Mutations in a nanobody modelled against a Streptomyces DUF6919 protein

A phenylalanine on one helix of the target, a DUF6919 domain-containing protein from an unclassified Streptomyces, is surrounded in the model by side chains of a 118-residue nanobody. The site runs from this helix across neighbouring strands to a loop. All structures and binding effects described here are computer predictions, not laboratory measurements.

Target sequence, possibly a single domain of the protein: MRTPWMSRRDRRLWQSASTVPDLGELMARWLEGDLKSWPGYAPGYGPDDETRHLVPTLAALNRAGVLTHGSQPGHMGAGFDGAWWSQRAAVSGFVADPSLFRELLFAAADNALLTLVTGGQEAYWPEPIPVTTRNSETVTDFGMHLGRRDLRCMWPTINDEAFTAIEAAWQVTMVAPGFGALGERMWPVLATAVEEAVDVAA

Starting nanobody: QVQLVESGGGLVRPGGSLRLSCAASGSIFNFLLMGWYRQAPGKQRELVARIIINGSTEYADSVKGRFTISRDNAKNAVYLQMNSLKPEDTAVYYCNAFANAATGDYYWGQGTQVTVSS

The two are predicted to dock like this:
Amino acid sequence: MRTPWMSRRDRRLWQSASTVPDLGELMARWLEGDLKSWPGYAPGYGPDDETRHLVPTLAALNRAGVLTHGSQPGHMGAGFDGAWWSQRAAVSGFVADPSLFRELLFAAADNALLTLVTGGQEAYWPEPIPVTTRNSETVTDFGMHLGRRDLRCMWPTINDEAFTAIEAAWQVTMVAPGFGALGERMWPVLATAVEEAVDVAA
Amino acid sequence: QVQLVESGGGLVRPGGSLRLSCAASGSIFNFLLMGWYRQAPGKQRELVARIIINGSTEYADSVKGRFTISRDNAKNAVYLQMNSLKPEDTAVYYCNAFANAATGDYYWGQGTQVTVSS
């Protein structure tokens, strides 16, 4: 798959990444507006306005080695279409580092986050977590396992070493248990967890 | 209906050993985390040891070097080998598990008594 929305400079930069943390650094720069494009994102779909307040936290997660590919804040309200929309705070990403994986799971358990992990040698993959409803009907799930074909669509044109690293990584989804703005408490929990992982590794 | 069932508690002399077991029944999902907590009379429940799905562990300082946690993912079971037991280890020991599921559920066992006494 080609990436016509990327400049040669950006394409070359993403192709220089070889590990999940390398990709995370570039993702953090994209979230912060320093890097103009990401391989899995077509132009005109910059970070959503609703996630702007999350950028410092998401960038910190990515720099610590949680390569995020989807996130949303906790929110409720009338939507564009006049229906009632509800969202859980949610994030999905790739984690390669065992110490980071450990600290994320401890934090999730200690804080009662809804948590899904795939990408191991497990025969059973759990059902995705409903994170967005419209008039009480689920319209978005997080936590569906991304197989090789899905990963190729999300990460076109990265080098083979980086792709192998993503394919081998744990796919982790963490979701606030309640819908709405109270779920925004999840973000400081995750920020602290990644700081703990860095401290243990140091 | 997930149930955690502990076994292996009892009365032992100081310096002795016990092996606690906890098995889950009724679960179709893997547990991301399993562990042991304990509560002595008049005290708050405290972490003893916990182990995540990839085998990484955490121990309370008071049990490091004496207790070993392990798990069997195929059986959804967790074990606590307790060596060099001291009277201070006397408590009810509770098994705990955190689900890999959309429910976000924690599960607790009913507890098993460990008494270390002369």
């Amino acid at each position: 798959m080609r990436t016509p929305w990327m400049s040669r400079r950006d394409r070359r930069l993403w192709q220089s990444a070889s590990t999940v943390p390398d990709l995370g650094e570039l993702m953090a720069r994209w979230l912060e507006g320093d890097l103009k494009s990401w391989p899995g994102y077509a132009p005109g779909y910059g970070p959503d306005d609703e996630t702007r307040h999350l950028v410092p936290t998401l960038a910190a997660l990515n720099r610590a080695g949680v390569l995020t590919h989807g996130s949303q804040p906790g929110h409720m309200g009338a939507g564009f279409d006049g229906a009632w929309w509800s969202q859980r705070a949610a994030v999905s990403g790739f984690v390669a580092d065992p110490s980071l994986f450990r600290e994320l799971l401890f934090a999730a358990a200690d804080n009662a986050l809804l948590t899904l992990v795939t990408g191991g040698q497990e025969a059973y993959w759990p059902e995705p977590i409903p994170v967005t409803t419209r008039n009480s009907e689920t319209v978005t799930d997080f936590g569906m396992h991304l197989g090789r074909r899905d990963l190729r669509c999300m990460w076109p044109t990265i080098n083979d070493e980086a792709f192998t690293a993503i394919e081998a990584a744990w796919q982790v989804t963490m979701v606030a248990p309640g819908f709405g703005a109270l779920g925004e408490r999840m973000w400081p929990v995750l920020a602290t967890a990644v700081e703990e992982a860095v401290d243990v590794a140091a | 209906q997930v149930q955690l069932v502990e076994s292996g508690g009892g009365l032992v002399r100081p310096g002795g050993s016990l092996r606690l077991s906890c098995a889950a029944s009724g679960s179709i999902f893997n547990f991301l985390l399993m562990g042991w907590y304990r509560q002595a009379p008049g005290k708050q429940r405290e972490l003893v040891a916990r182990i995540i799905i990839n085998g990484s562990t955490e121990y309370a300082d008071s049990v490091k070097g004496r207790f070993t946690i392990s798990r069997d993912n195929a059986k959804n079971a967790v074990y606590l080998q307790m060596n060099s037991l001291k009277p201070e280890d006397t408590a009810v020991y509770y098994c705990n598990a955190f689900a890999n599921a959309a429910t976000g559920d924690y599960y607790w066992g009913q507890g098993t008594q460990v008494t270390v006494s002369s």

Numbering is sequential along each chain and follows no antibody scheme. The nanobody's CDR2 loop lies against target helix residues Phe101, Arg102, Leu105 and Phe106. CDR1 reaches from the helix to the target's Tyr124 loop, and CDR3 covers the helix end and the strand containing Thr115 and Val117. All mutations are in the nanobody, and each variant is compared with the parent sequence, the best design up to that point.

The first variant changes phenylalanine 29 to aspartate and leucine 32 to tyrosine. In the parent, Phe29 rests on target Tyr124, and Leu32 sits against target Leu105, Thr115 and Val117. Computed binding goes down sharply, and no reliable complex is obtained. Replacing an aromatic contact with a charge could be responsible, as could crowding by the tyrosine.

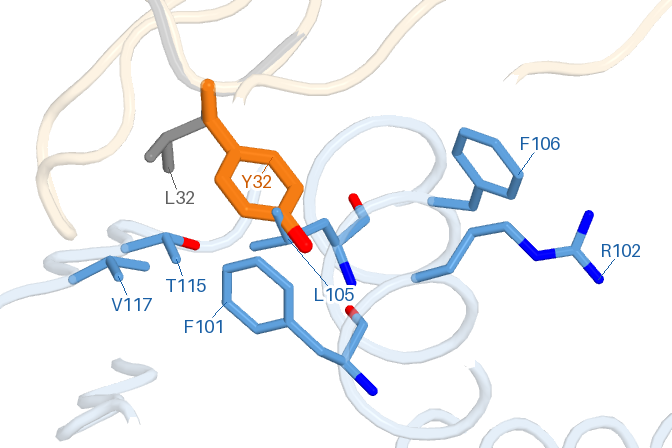
Leucine 32 to tyrosine, overlaid on the parent pose near target Leu105, Thr115 and Val117, with old side chains gray, new ones orange and target residues blue. Throughout, dashed lines are the polar contacts of just the one model drawn; a bond that most other predictions lack is treated as absent in the text.

The next variant changes threonine 57 to tryptophan in CDR2, where the threonine backbone hydrogen-bonds to target Arg102. It ranks better and becomes the parent sequence. The tryptophan only grazes Arg102 and the hydrogen bond is no longer seen, so the contacts do not explain the gain.

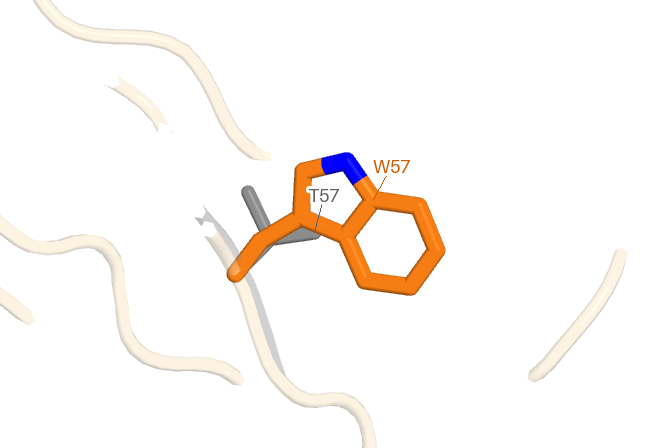
Threonine 57 to tryptophan, with no target residue near enough to be drawn.

Phenylalanine 29 to tyrosine is paired with threonine 103 to glutamate. Phe29 lies on target Tyr124, while Thr103 in CDR3 just brushes target Leu114. The pair comes out far behind in the prediction, with no dependable placement on the target. Both mutations add polarity beside largely nonpolar groups, which may be costly.

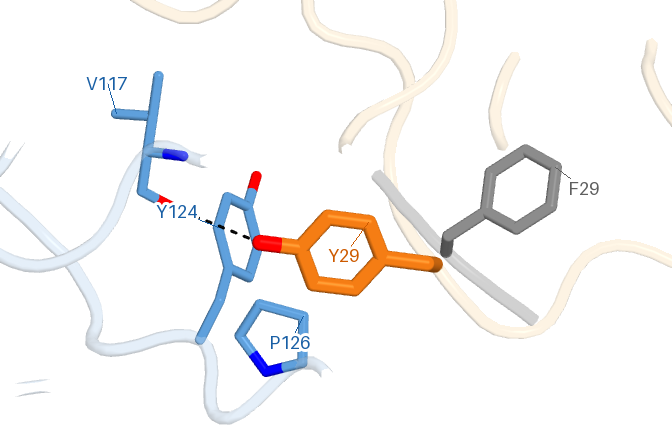
Phenylalanine 29 to tyrosine, with target Val117, Tyr124 and Pro126.

Isoleucine 28 to methionine alters a CDR1 residue in marginal contact with target Tyr124. The mutation is predicted to be tolerated, ranking about level with the parent, and is not kept. The methionine makes no consistent target contact, suggesting that this side chain contributes little.

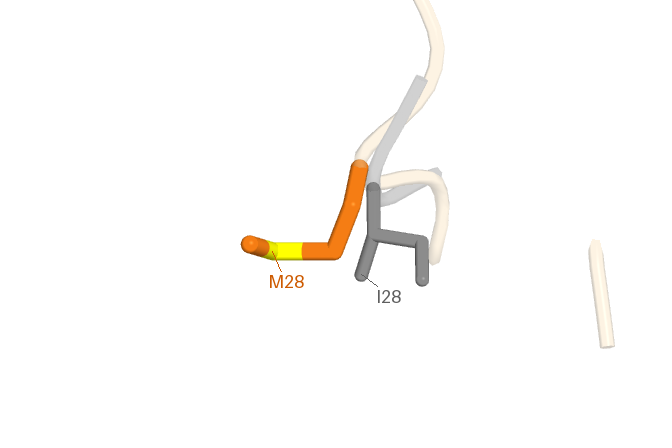
Isoleucine 28 to methionine, with no target residue within drawing range.

Another variant changes alanine 99 to valine, asparagine 100 to serine and glycine 104 to tyrosine, all in CDR3. Asn100 hydrogen-bonds to the backbone of target Val117 and has a backbone hydrogen bond with target Tyr124. Ala99 and Gly104 lightly touch target Thr115 and Leu114, respectively. Predicted affinity decreases greatly, and the binding mode becomes uncertain. Serine may be too short to reach Val117, or the larger neighbours may distort the loop.

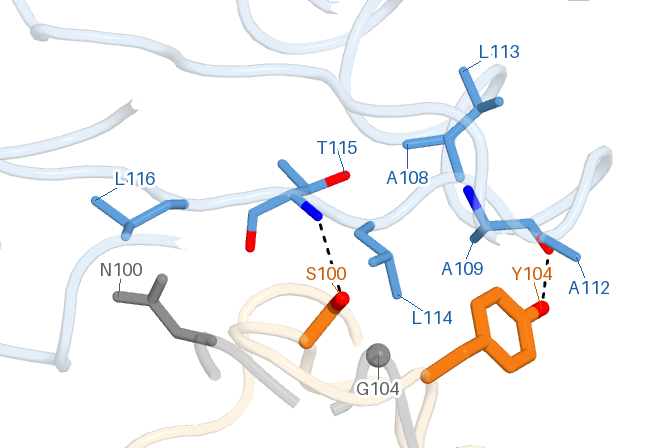
Asparagine 100 to serine and glycine 104 to tyrosine, with target Leu113, Leu114, Thr115 and Leu116.

Serine 56 to arginine is combined with alanine 102 to tyrosine. Ser56 lies against target Arg102, and the nanobody's Ala102 against target Ile129. This variant ranks far worse and yields no trustworthy complex. Repulsion between the arginines is plausible, as is a lack of room for a ring beside Ile129.

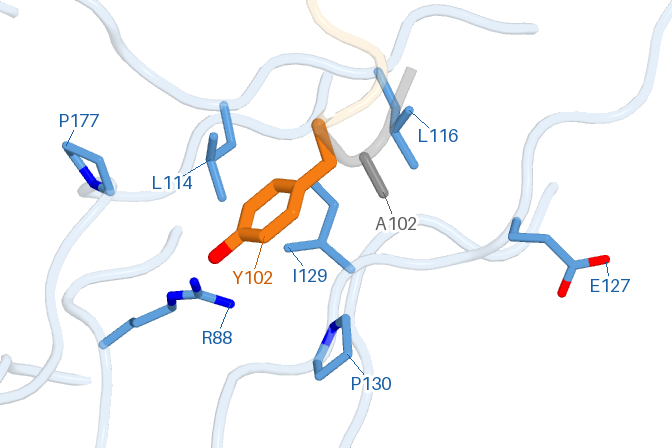
Alanine 102 to tyrosine, overlaid on the parent pose with target Leu114, Leu116 and Ile129.

Glutamate 58 to aspartate and asparagine 100 to arginine affect, respectively, a contact with target Phe106 and the hydrogen bonds to target Val117 and Tyr124. Together they are predicted to be severely damaging, leaving the nanobody without a settled position. A long, charged arginine may be unable to replace a compact amide against the target backbone, although it is not tested alone.

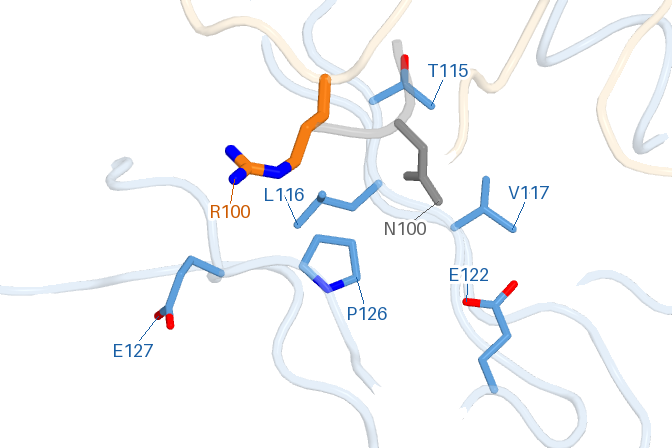
Asparagine 100 to arginine, with target Leu116, Val117, Glu122 and Pro126.

The following variant changes phenylalanine 29 to methionine, phenylalanine 98 to methionine and alanine 99 to histidine. Phe29 meets target Tyr124, Phe98 covers target Ala108, Ala109 and Thr115, and Ala99 skims Thr115. Computed binding goes down steeply, and the pose is unreliable. Flexible methionines may cover these surfaces less well than flat rings, and histidine may crowd the strand.

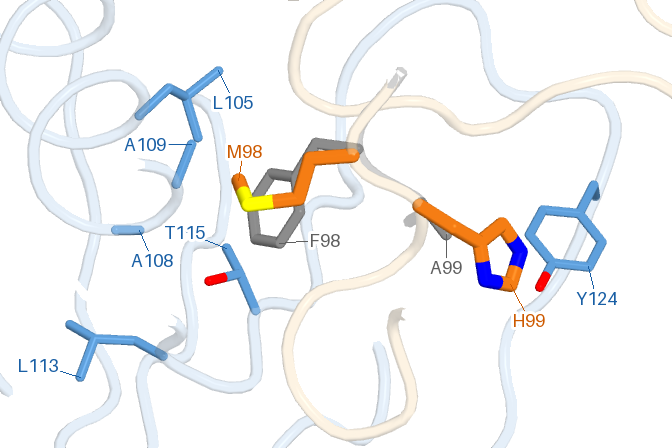
Phenylalanine 98 to methionine and alanine 99 to histidine, overlaid on the parent pose with target Ala108, Ala109 and Thr115.

Isoleucine 28 to lysine, leucine 33 to isoleucine and alanine 102 to isoleucine are introduced together. Ile28 grazes target Tyr124, Leu33 presses on target Phe106, and Ala102 meets target Ile129. The variant falls far behind in the prediction, with no credible docking. Branching close to the backbone could spoil the fit at position 33 or 102, but the lysine cannot be excluded as the cause.

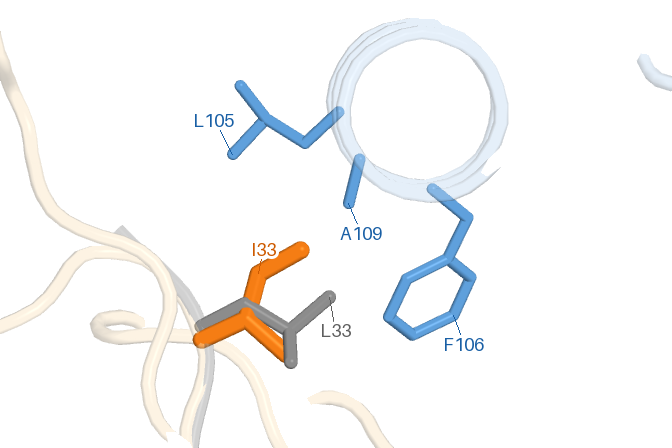
Leucine 33 to isoleucine, with target Leu105, Phe106 and Ala109.

Leucine 32 to tyrosine recurs, now with arginine 50 to glycine and serine 56 to isoleucine. Leu32 contacts target Leu105, Thr115 and Val117, and Ser56 contacts target Arg102. Arg50 lies on target Phe106 and forms a salt bridge with target Asp110. Predicted affinity decreases drastically, and no convincing complex forms. Glycine can supply neither the packing nor the charge of arginine, a likely cost on top of any crowding from the other mutations.

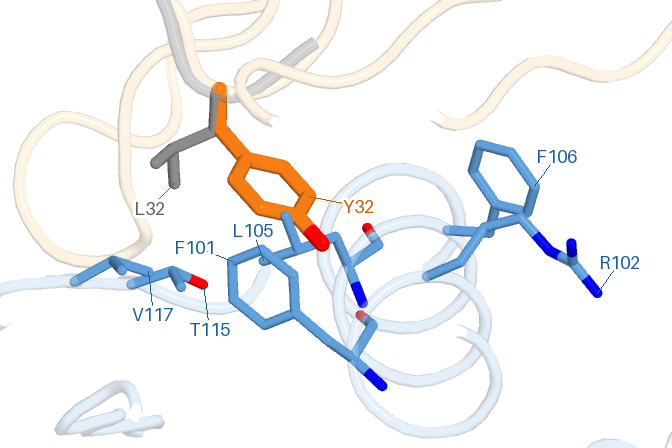
Leucine 32 to tyrosine, overlaid on the parent pose with target Phe101, Leu105, Thr115 and Val117.

Leucine 33 to proline and asparagine 100 to glutamate replace residues that pack against target Phe106 and hydrogen-bond to target Val117 and Tyr124, respectively. The result ranks much worse, without a well-defined pose. Proline may disturb the backbone at the end of CDR1, and glutamate lacks the amide's ability to donate a hydrogen bond.

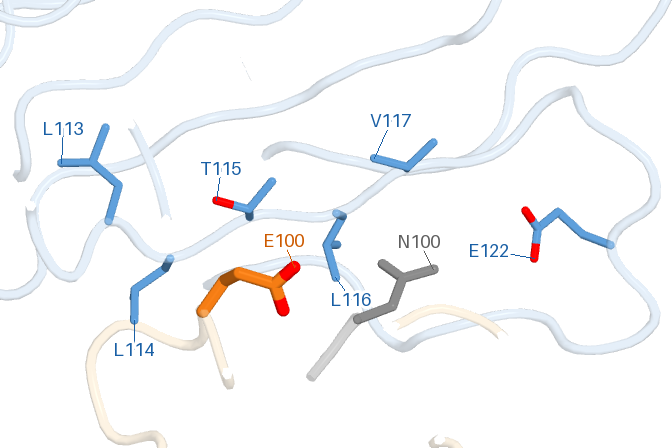
Asparagine 100 to glutamate, overlaid on the parent pose with target Leu116, Val117 and Glu122.

Phenylalanine 29 to tyrosine is next joined by leucine 32 to phenylalanine, again altering the contacts with target Tyr124 and with target Leu105, Thr115 and Val117. The combination is predicted to be highly damaging and cannot be placed with confidence. Every variant with a ring at position 32 fares similarly, which suggests limited room, though each also carries other mutations.

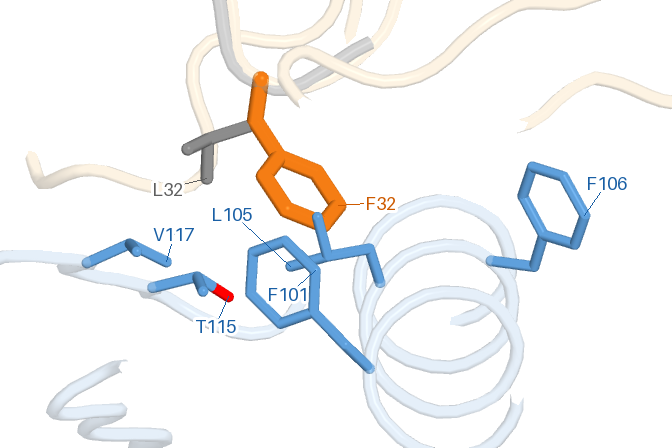
Leucine 32 to phenylalanine, overlaid on the parent pose with target Leu105, Thr115 and Val117.

Isoleucine 28 to glycine accompanies isoleucine 53 to methionine. Ile28 is at the fringe of target Tyr124, and Ile53 in CDR2 rests on target Phe101. This variant comes out far ahead in the prediction and becomes the parent sequence. Met53 keeps Phe101 and extends to target Val117 and Glu122, while Gly28 still just touches Tyr124. Meanwhile, the nanobody's Phe29 loosens from Tyr124 and its Leu32 no longer packs against target Leu105. The longer, unbranched methionine plausibly fills space between helix and strand, but a contribution from glycine cannot be separated.

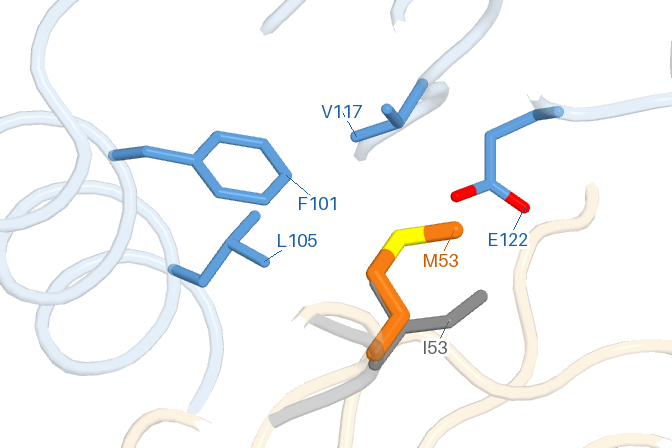
Isoleucine 53 to methionine, with target Phe101, Leu105, Val117 and Glu122.

Phenylalanine 29 to isoleucine is tested with alanine 101 to arginine. Phe29 now only brushes target Tyr124, and the nanobody's Ala101 in CDR3 lightly touches target Thr115, Leu116 and Pro126. Computed binding goes down heavily, and the model finds no secure pose. Arginine may suit this mostly nonpolar spot poorly, or the ring at position 29 may matter despite its light contact.

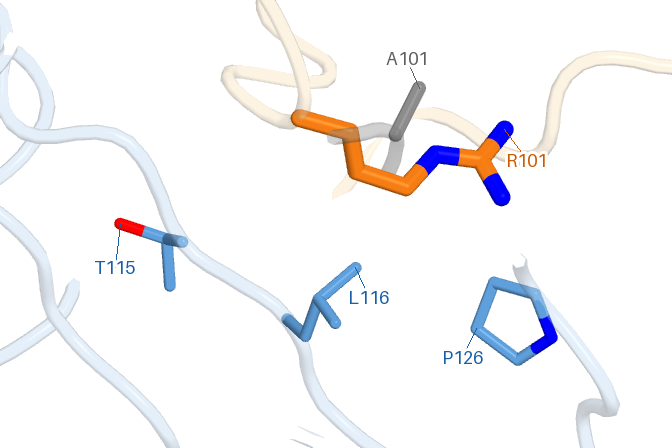
Alanine 101 to arginine, with target Thr115, Leu116 and Pro126.

Alanine 101 to serine, made alone, adds a hydroxyl to the same residue beside target Thr115, Leu116 and Pro126. It ranks far worse. The serine stays in slight contact with Thr115 and Leu116 but loses Pro126. A dislike of polar groups here would fit both serine and arginine, although so small a contact change hardly explains the size of the drop.

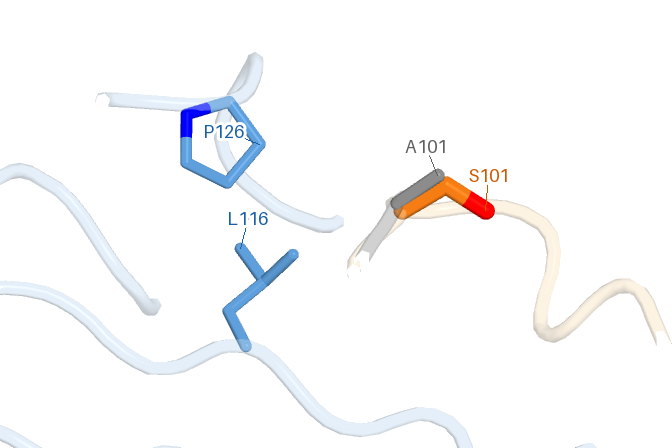
Alanine 101 to serine, with target Leu116 and Pro126.

Tryptophan 57 to histidine is combined with glutamate 58 to leucine. Trp57 now grazes target Arg102 and Phe106, and Glu58 lies against Phe106. Predicted affinity decreases sharply, and the arrangement of the complex is left in doubt. The variant may forfeit the earlier benefit of tryptophan, or position 58 may prefer an acid.

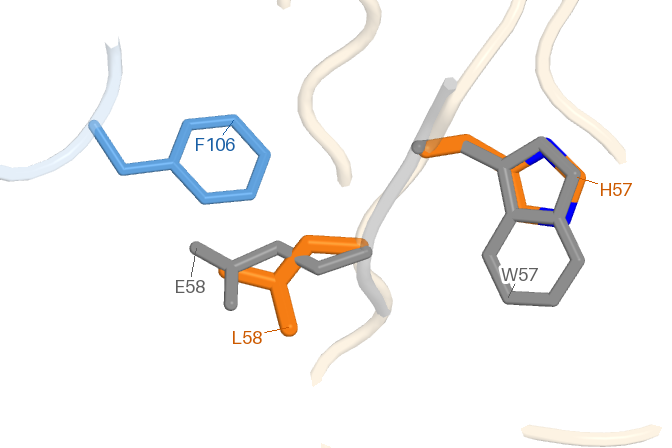
Glutamate 58 to leucine and tryptophan 57 to histidine, overlaid on the parent pose with target Phe106.

A further variant changes asparagine 30 to glycine, glutamate 58 to aspartate and tyrosine 106 to methionine. Asn30, hydrogen-bonded to target Glu122 in the starting design, now rests on target Tyr124. Glu58 contacts target Phe106, and the nanobody's Tyr106 in CDR3 packs against target Ala109 and hydrogen-bonds to its backbone. The set is predicted to be advantageous and is kept. Gly30 only skims Tyr124, Asp58 retains Phe106, and Met106 keeps the Ala109 packing without the hydrogen bond. The nanobody's Met53 gains target Leu105, so the interface may settle more snugly, but no single mutation can be credited. Since aspartate is accepted here, arginine 100 is the likelier cause of their earlier joint loss.

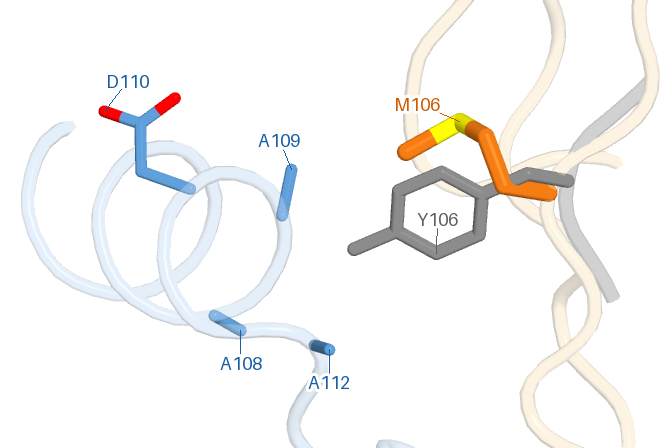
Tyrosine 106 to methionine, with target Ala108, Ala109, Asp110 and Ala112.

This variant is the best overall, ranking far better than the starting nanobody, with a confidently predicted interface. It carries Gly28, Gly30, Met53, Trp57, Asp58 and Met106.

Final nanobody: QVQLVESGGGLVRPGGSLRLSCAASGSGFGFLLMGWYRQAPGKQRELVARIIMNGSWDYADSVKGRFTISRDNAKNAVYLQMNSLKPEDTAVYYCNAFANAATGDMYWGQGTQVTVSS

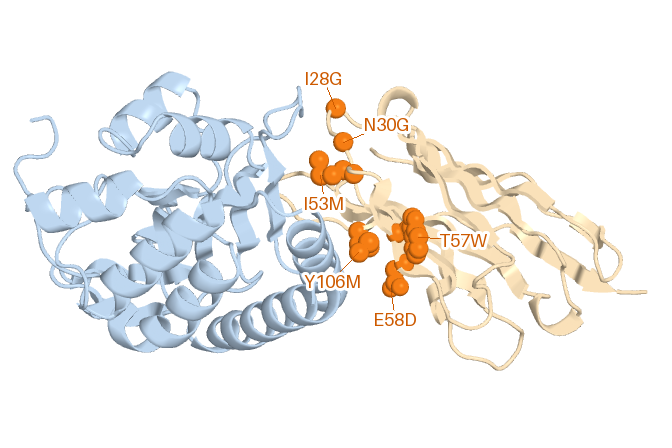
The final complex, with the target pale blue, the nanobody pale orange and side chains that differ from the start as orange spheres.

The predictions favor close, largely nonpolar coverage of the target helix. Nanobody Leu33, Arg50, Ile52 and Asp58 surround target Phe106, with Arg50 also pairing with target Asp110. A flexible methionine at position 53 spans target Phe101, Leu105, Val117 and Glu122. Asn54 lies on target Phe101 and Trp170, and the small Ser56 on target Arg102. Tryptophan is preferred to threonine at position 57, for reasons the contacts leave open.

Toward the strands and loop, the predictions favor keeping nanobody Phe29 on target Tyr124, Leu32 on target Thr115 and Val117, and Phe98 on target Ala108, Ala109 and Thr115. They also favor the Asn100 amide against the target Val117 backbone, and alanines at nanobody positions 101 and 102. Positions 28, 30 and 106 appear more permissive. Serine at 101 is the clearest thing to avoid, because it is tested alone. Rings at 32, bulk at 56 or 102, removal of Arg50, and replacement of Phe29, Leu33, Phe98 or Asn100 are also disfavored in the predictions, though that evidence comes only from combined mutations.